The target is a DUF429 domain-containing protein from Alphaproteobacteria.

Target sequence: MTDDYKPCFDLFVGIDWSGAKGPRQPGLSVFAAGPGQDAPERISPPEGRYWSRQAILDYLRDESAHKSVLAGIDFAFAYPVTDENSIHCGYFPGYTNSPETAHDLWALIDRVNEDRPDFYGGGIWDHPELAAYYNAPGRRRGAAFVSRRRLTEKLAKNVKSPSPTFNCVGPAGVGTGSLAGMRALHQLSALAYIWPFDNSETASRSLHLVEIFPSYYFALAGINAVNGAHGQRENINQALAHFGSAPVCADFQANGPDHDEADALVSAAALRWFAVQPDMWSVPSDARAEGWIFGVKSAKP

Starting minibinder sequence: SEDDEIYKIQEKKLRKLLQRLFPDYDDDMIEKTLNFFKPLIKAKGDNKYYYKKFKEAGFDDYIIDEIFRALGK

Computed backbone of the complex, before any changes:
Amino acid sequence: MTDDYKPCFDLFVGIDWSGAKGPRQPGLSVFAAGPGQDAPERISPPEGRYWSRQAILDYLRDESAHKSVLAGIDFAFAYPVTDENSIHCGYFPGYTNSPETAHDLWALIDRVNEDRPDFYGGGIWDHPELAAYYNAPGRRRGAAFVSRRRLTEKLAKNVKSPSPTFNCVGPAGVGTGSLAGMRALHQLSALAYIWPFDNSETASRSLHLVEIFPSYYFALAGINAVNGAHGQRENINQALAHFGSAPVCADFQANGPDHDEADALVSAAALRWFAVQPDMWSVPSDARAEGWIFGVKSAKP
Amino acid sequence: SEDDEIYKIQEKKLRKLLQRLFPDYDDDMIEKTLNFFKPLIKAKGDNKYYYKKFKEAGFDDYIIDEIFRALGK
């Protein structure tokens, strides 16, 4: 809940994210748009062909030093706190030291991985107790793994179903990105307002972070993201038009085999579109622990 | 065509196997996982390539062996 929050932003940044091992990631992409209707533009990494996760954080820090920035990042910011029967069970049910807040969760994930470079989060799969909660690469599924969903994910299923955040395996393996992302949230937590976890005390900060879901945004625009279709310029322009943006130039082509640039580009436009709608900032109380996908409407305005 | 019917039968078999291997996966996770594995149905002699691809996605050897066995690969 954003306490009658009505932010005004100078810059809208869509970020496609990756939790893969290694310092530089082809799957990282950054697009930014100013206010108004111009199509979002590619932001190039400062060195070489590919972004690092640290370089993205530095970009956000640098831009927010003199602009009001809304940045959306494509990973789940936290875990479900209810079981399949909607009974509260916390992030890690049965773990004595389970964090009670998202900030404590992010700190825990970072601490467990403190000797892993590049924000890599896979050290948690070697943790003697926490590994049990994950479906992890190359390992037997943890005995405490349950395919739980956050409320925002349950609501999004009517349009596009996100994968559960404890799964780190296969095409539904979004959890690796979230582990790296939670380390990034921990690093940014003194600088940013991280919606919807933070209260009005930090709402004046120039950097605002929200969770995004690019496939959901394409689906709202009537585009099914199968067989790479959403990376075609015509589909990008259809999504941009849905979100009130001008088309990309006639020779624009999204780079990358997984259409990561299309995701970041359309997400920046979607951020700009959603941000001016007050009801998009209203969330149920559980969102303060679980987070919320920006653009998914609550059942209550 | 007859090939289309064979592929549909193998896809149905694969879906049922995935439901058994991943009993806590909901329908959307099963479909995403099915779509990831189903190119193996039409594959012609590329077993090492697909095995490596599936390992890189994080699946363990037991799961991959069960997929290959179910599809007669």

All structures and binding effects described here are predicted by computation, and none has been measured in a laboratory.

Trial 1 makes the mutation Met29Leu in the binder's second helix, and predicted affinity is essentially unchanged. Leucine rests against the target's Pro164 and Asn167 just as methionine does, so one medium-sized hydrophobic side chain seems able to stand in for the other. The binder's Tyr25 and Asp26 pick up contacts with the target's Phe145 and Ser147, respectively, to no evident benefit. The starting design remains the template, the best design so far, on which the next trial is built.

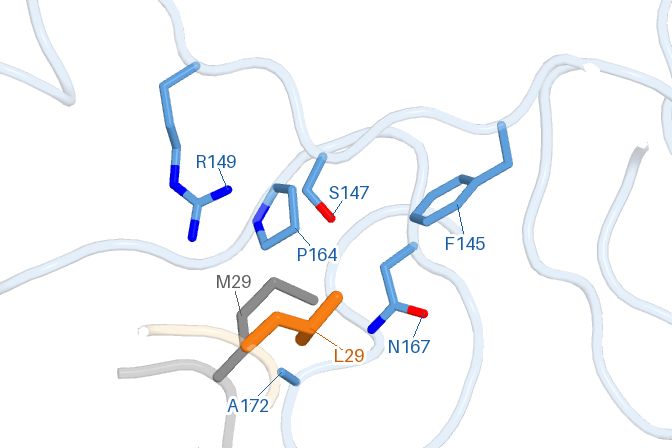
Met29Leu near the target's Pro164 and Asn167, with the old side chain in gray, the new one in orange and target residues in blue. Dashes in these pictures mark polar contacts in a single prediction; the discussion ignores those that don't recur across predictions.

Trial 2, Asp24Arg + Lys32Glu, is predicted to boost binding. In a binder loop, Asp24 gives up a salt bridge with the target's Arg141, and its replacement puts a positive charge beside that arginine. However, Arg24 hydrogen bonds to the target backbone at Ala143 and Phe145, while its own backbone bonds to Ser147. In the second helix, Glu32 keeps lysine's hydrogen bond to the target's Ser163 but loses the one to Ser161. The new bonds at position 24 may outweigh the repulsion, though neither mutation is tested alone. Both enter the template.

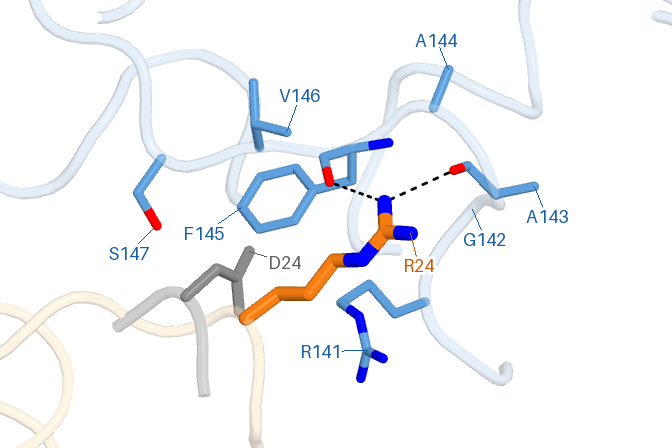
Asp24Arg beside the target's Arg141, Ala143, Phe145 and Ser147.

Trial 3 combines Pro23Glu + Asp28Leu + Ala57Thr and is expected to hurt binding. In the template, Asp28 forms a salt bridge with the target's Lys157 and a hydrogen bond with Ser161. Leucine can make neither and simply leans on the target's Arg149 and Ser161. Position 23 still only grazes the target's Arg141, and Thr57 preserves alanine's contacts with Gly170. The lost polar pairing is the most visible suspect, but the other mutations may contribute. The template is unchanged.

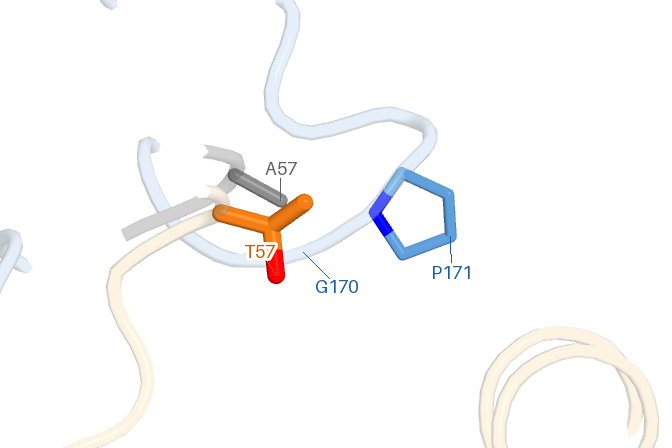
Ala57Thr next to the target's Gly170 and Pro171.

With Arg24Trp, in trial 4, predicted affinity increases. Tryptophan trades arginine's hydrogen bonds for broad packing against the target's Arg141, Phe145, Ser147 and Asn167. A large neutral ring plausibly suits this patch because it covers surface without bringing like charges together. Elsewhere, the binder's Met29 and Glu32 gain packing around the target's Ala172, while Tyr25 and Asp26 lose hydrogen bonds. Trp24 is carried forward.

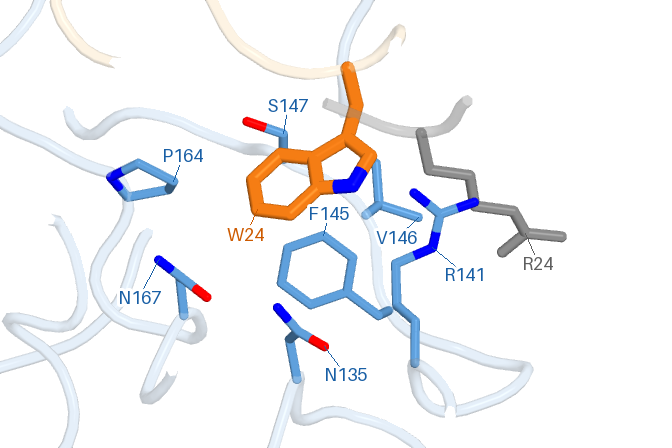
Arg24Trp among the target's Arg141, Phe145, Ser147 and Asn167.

Trial 5, Asp60Leu, has no appreciable effect on predicted binding. In the loop after the binder's third helix, aspartate only brushes the target's Arg139, whereas leucine lies along Gly138, Arg139 and Arg140. Arginine's hydrocarbon stem can accommodate such a neighbor. Other contacts shift both ways, with the binder's Trp24 losing some packing and Asp28 regaining its salt bridge, so the effects may cancel. The template keeps Asp60.

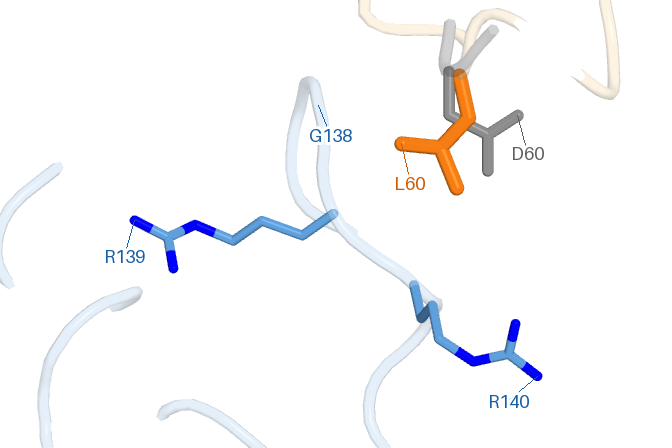
Asp60Leu alongside the target's Gly138, Arg139 and Arg140.

Trial 6, Met29Gln + Glu32Asp + Phe36Leu, gives a design that is far less likely to bind, by the model. The original side chains line one face of the binder's second helix and cover the target's Pro164, Pro171 and Ala172. The mutations make position 29 polar and shrink the other two, which could weaken this largely nonpolar contact. No reliable bound arrangement emerges, so that reading rests on the old contacts alone. All three are dropped.

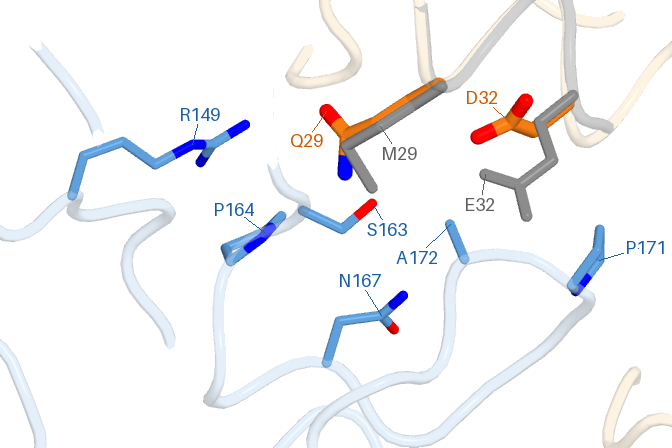
Met29Gln and Glu32Asp, laid onto the earlier design's pose, near the target's Pro164, Pro171 and Ala172.

In trial 7, Trp24Asp + Asp28Glu is predicted to destabilize the complex severely. Asp24 restores the salt bridge with the target's Arg141 but gives up tryptophan's packing on Phe145, Ser147 and Asn167. Glu28 forms a salt bridge with the target's Arg149 and a hydrogen bond with Ser161. Favorable charge pairs thus do not guarantee a better prediction. Lost coverage at position 24 is a plausible cause, although the longer acid at 28 cannot be cleared. The template stands.

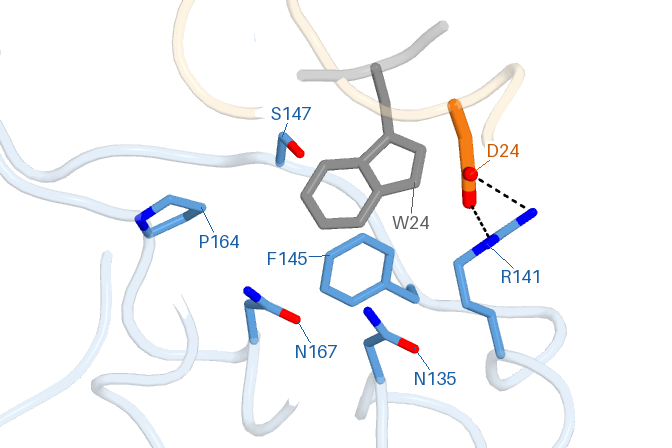
Trp24Asp near the target's Arg141, Phe145, Ser147 and Asn167.

Trial 8 introduces Glu32Val + Phe36Trp + Ala57Val, and predicted affinity decreases. Val32 and Trp36 both touch the target's Pro171, but position 32 no longer reaches Ala172. At the end of the binder's third helix, Val57 keeps the backbone hydrogen bond to the target's Gly170 and adds packing there. Since most contacts survive, they say little about the decline, and crowding near the proline is only a possibility. None of these mutations is kept.

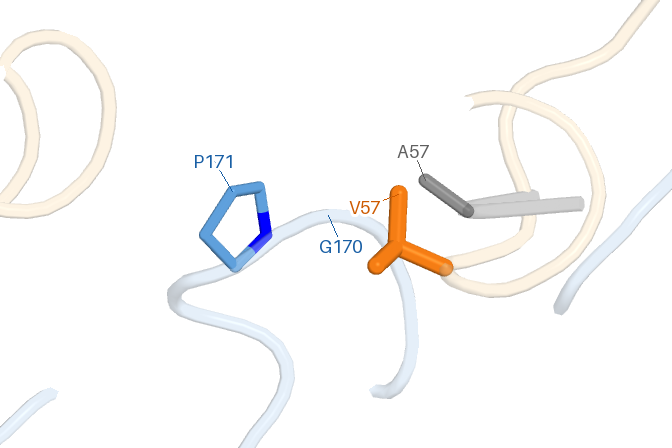
Ala57Val beside the target's Gly170 and Pro171.

Trial 9, Phe22Leu + Asp60Leu, is predicted to stabilize the complex. Leu60 again lies along the target's Gly138 to Arg140, while binder position 22 has no lasting contact with the target as either residue. Asp60Leu alone was neutral on this same template, so the gain points to Leu22 or to the combination. Perhaps the smaller residue lets its loop settle differently: the binder's Tyr25 recovers a hydrogen bond to the target's Asn135, and Asp26 packs against Ser147, although Trp24 loses some packing. Both mutations join the template.

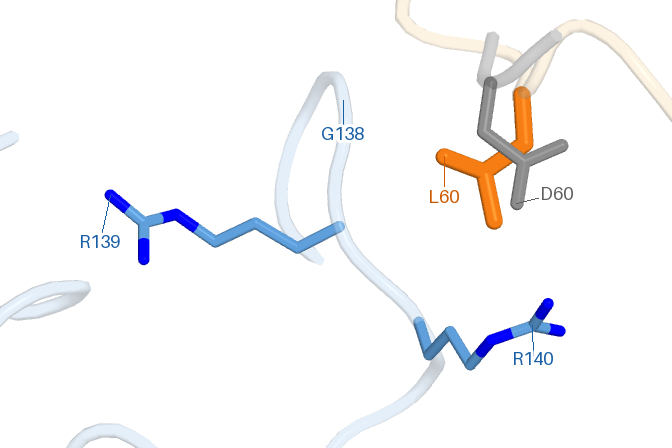
Asp60Leu against the target's Gly138, Arg139 and Arg140.

Trial 10, Trp24Arg + Met29Leu + Tyr62Leu, is expected to help binding. By now tryptophan touches only the target's Arg141 and Phe145. Arginine, despite the like charge nearby, hydrogen bonds to the backbone of Gly142, Ala143 and Phe145, packs against Val146, and bonds to Ser147 through its own backbone. The binder's Pro23 and Tyr25 also close in on the target's Arg141. Leu29 retains contact with the target's Pro164 and Asn167, and Leu62, in the fourth helix, loses tyrosine's faint contact with Arg140.

Since tryptophan beat arginine in trial 4, the preference at position 24 may depend on the surrounding residues, or the other mutations may supply the gain. All three are adopted.

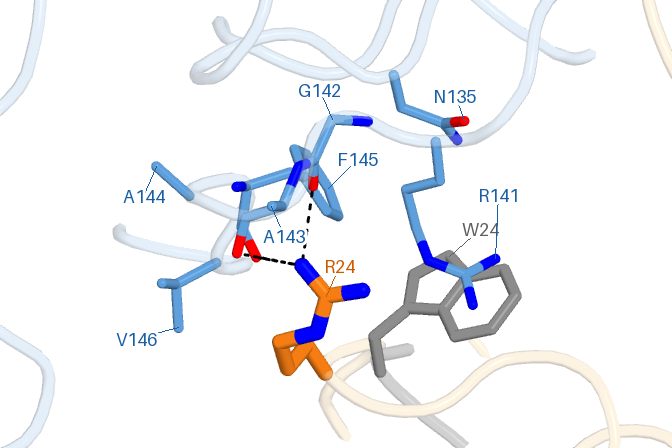
Trp24Arg beside the target loop from Arg141 to Val146.

Trial 11, Leu21Glu + Ala57Met, is predicted to diminish binding. Position 21, in the binder's first helix, stays at the fringe of the target's Arg141 and gains no salt bridge. Met57 keeps alanine's contacts with the target's Gly170 and extends to Pro171. These contacts do not explain the loss, which might come from bulk at 57 or from placing a charge where leucine supported the binder's fold. The template is retained.

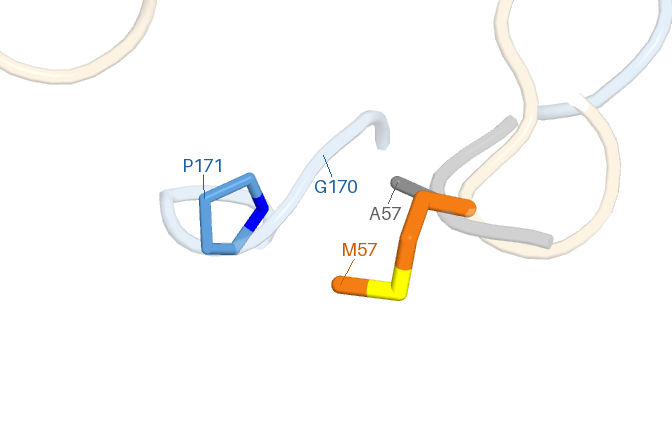
Ala57Met near the target's Gly170 and Pro171.

With Asp28Arg + Leu29Ile, in trial 12, predicted affinity falls sharply. The model cannot place this binder with confidence. Asp28 pairs with the target's Lys157 and Ser161 in the template, so arginine would reverse the charge facing a lysine. Isoleucine branches closer to the backbone than leucine and may fit less well against the target's Pro164 and Asn167. Either could be responsible, and both are discarded.

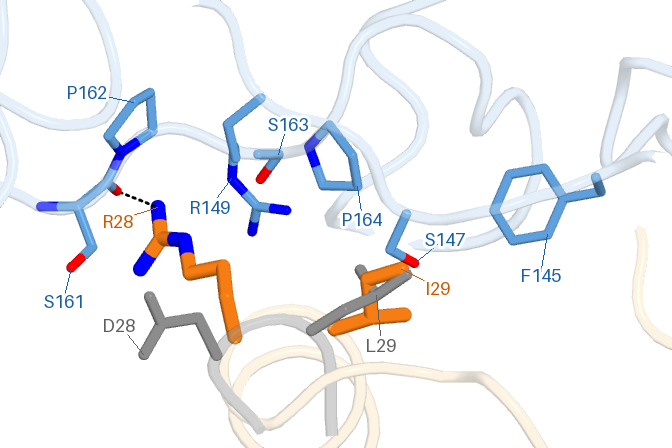
Leu29Ile and Asp28Arg near the target's Arg149, Ser161 and Pro164.

Trial 13 tests Phe36Trp alone, and the design is less likely to bind, by the model. Both rings rest on the target's Pro171, so the larger one gains no new partner. The contacts show no clear cause, but phenylalanine may simply match the available space better. Tryptophan could therefore account for part of the decline in trial 8. Phe36 stays.

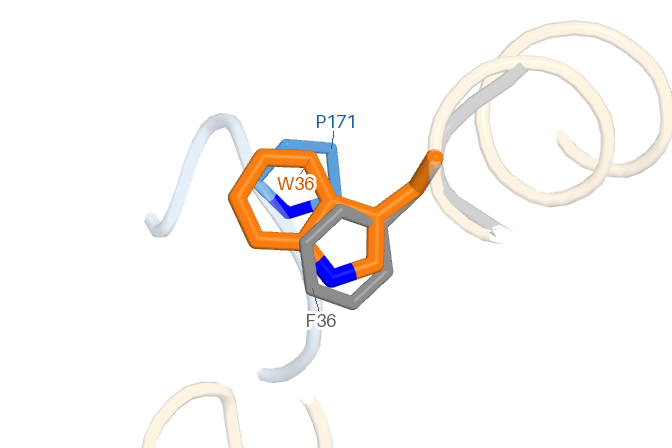
Phe36Trp against the target's Pro171.

Trial 14, Leu29Tyr + Phe59Met, is expected to hurt binding badly. In the template, Leu29 meets the target's Pro164 and Asn167, while Phe59, in a binder loop, covers Val169 and Gly170. Tyrosine may be too bulky for the first site, and flexible methionine may replace the flat ring poorly at the second. With no dependable bound structure, the two ideas remain untested. The template does not change.

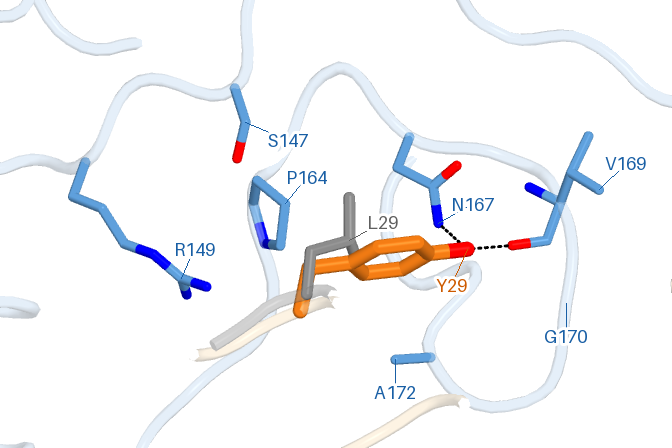
Leu29Tyr near the target's Pro164, Asn167 and Val169.

In trial 15, Leu22Ala + Ala57Ile is predicted to diminish binding greatly. Again the binder finds no well-defined position on the target. Leu22 makes only glancing contact with the target's Arg141, so truncating it might act through the binder's own packing. Ala57 lies backbone to backbone with the target's Gly170, where a branched side chain may be hard to accommodate. Neither mutation is retained.

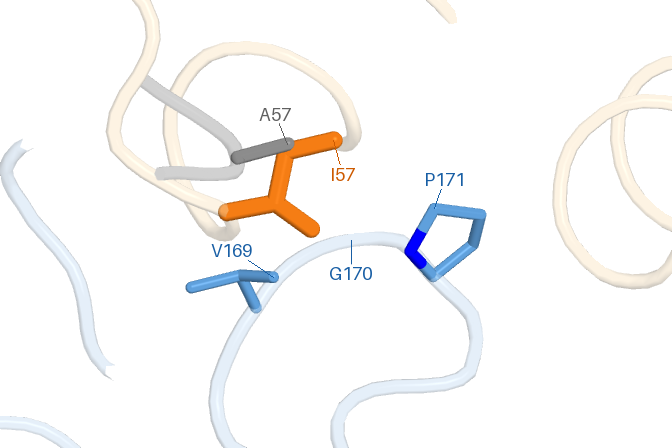
Ala57Ile beside the target's Val169, Gly170 and Pro171.

Trial 16, Tyr25Lys, is predicted to destabilize the complex strongly. Tyrosine hydrogen bonds to the target's Asn135 and packs against Arg141 and Phe145, whereas lysine holds no consistent contact. The binder loop also shifts: Arg24 loses its bond to the target's Gly142, and Pro23 moves onto Phe145 and Ser147. This single mutation suggests that the tyrosine anchors the loop, a job poorly suited to a flexible positive side chain beside arginines. Tyr25 is kept.

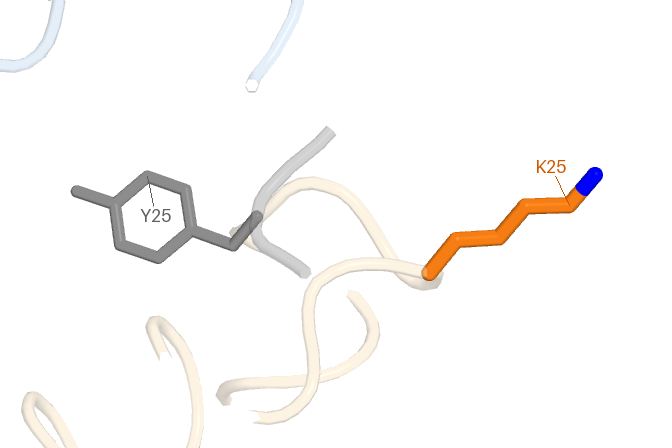
Tyr25Lys, with the old binder laid onto the new pose and no target residue close enough to be drawn.

The best design overall comes from trial 10 and carries Phe22Leu + Asp24Arg + Met29Leu + Lys32Glu + Asp60Leu + Tyr62Leu relative to the start. It is far more likely to bind than the starting design, by the model, and its interface is predicted with confidence.

Final sequence: SEDDEIYKIQEKKLRKLLQRLLPRYDDDLIEETLNFFKPLIKAKGDNKYYYKKFKEAGFLDLIIDEIFRALGK

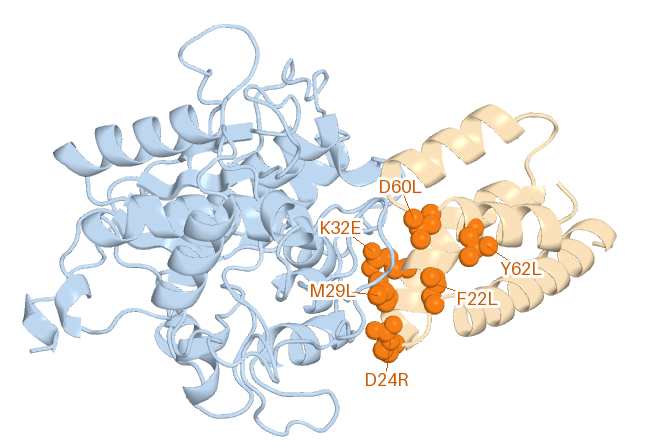
The whole final complex, with the target in pale blue, the binder in pale orange and side chains that differ from the start as orange spheres.

The predictions favor a binder that grips the target's loops at several places. Around the target's Asn135 and Arg141 to Ser147, they favor tyrosine at binder position 25 and a large residue at 24, either arginine for backbone hydrogen bonds or tryptophan for packing, depending on context. Along the second helix, the preferred design has Asp28 facing the target's Lys157 and Ser161, leucine or methionine at 29 against Pro164, Glu32 by Ser163, and Phe36 on Pro171. Binder residues Ala57 and Gly58 bond through their backbones to the target's Gly170 and Gly138, with Phe59 covering Val169. Leucine at 60 is favored only in company with Leu22.

The clearest things to avoid are lysine at binder position 25 and tryptophan at 36, each unfavorable on its own. Evidence from combined mutations also argues, less firmly, against enlarging Ala57, replacing Asp28, returning to aspartate at 24, or putting a polar, aromatic or beta-branched residue at 29. Added salt bridges and extra bulk do not reliably raise predicted affinity for this target.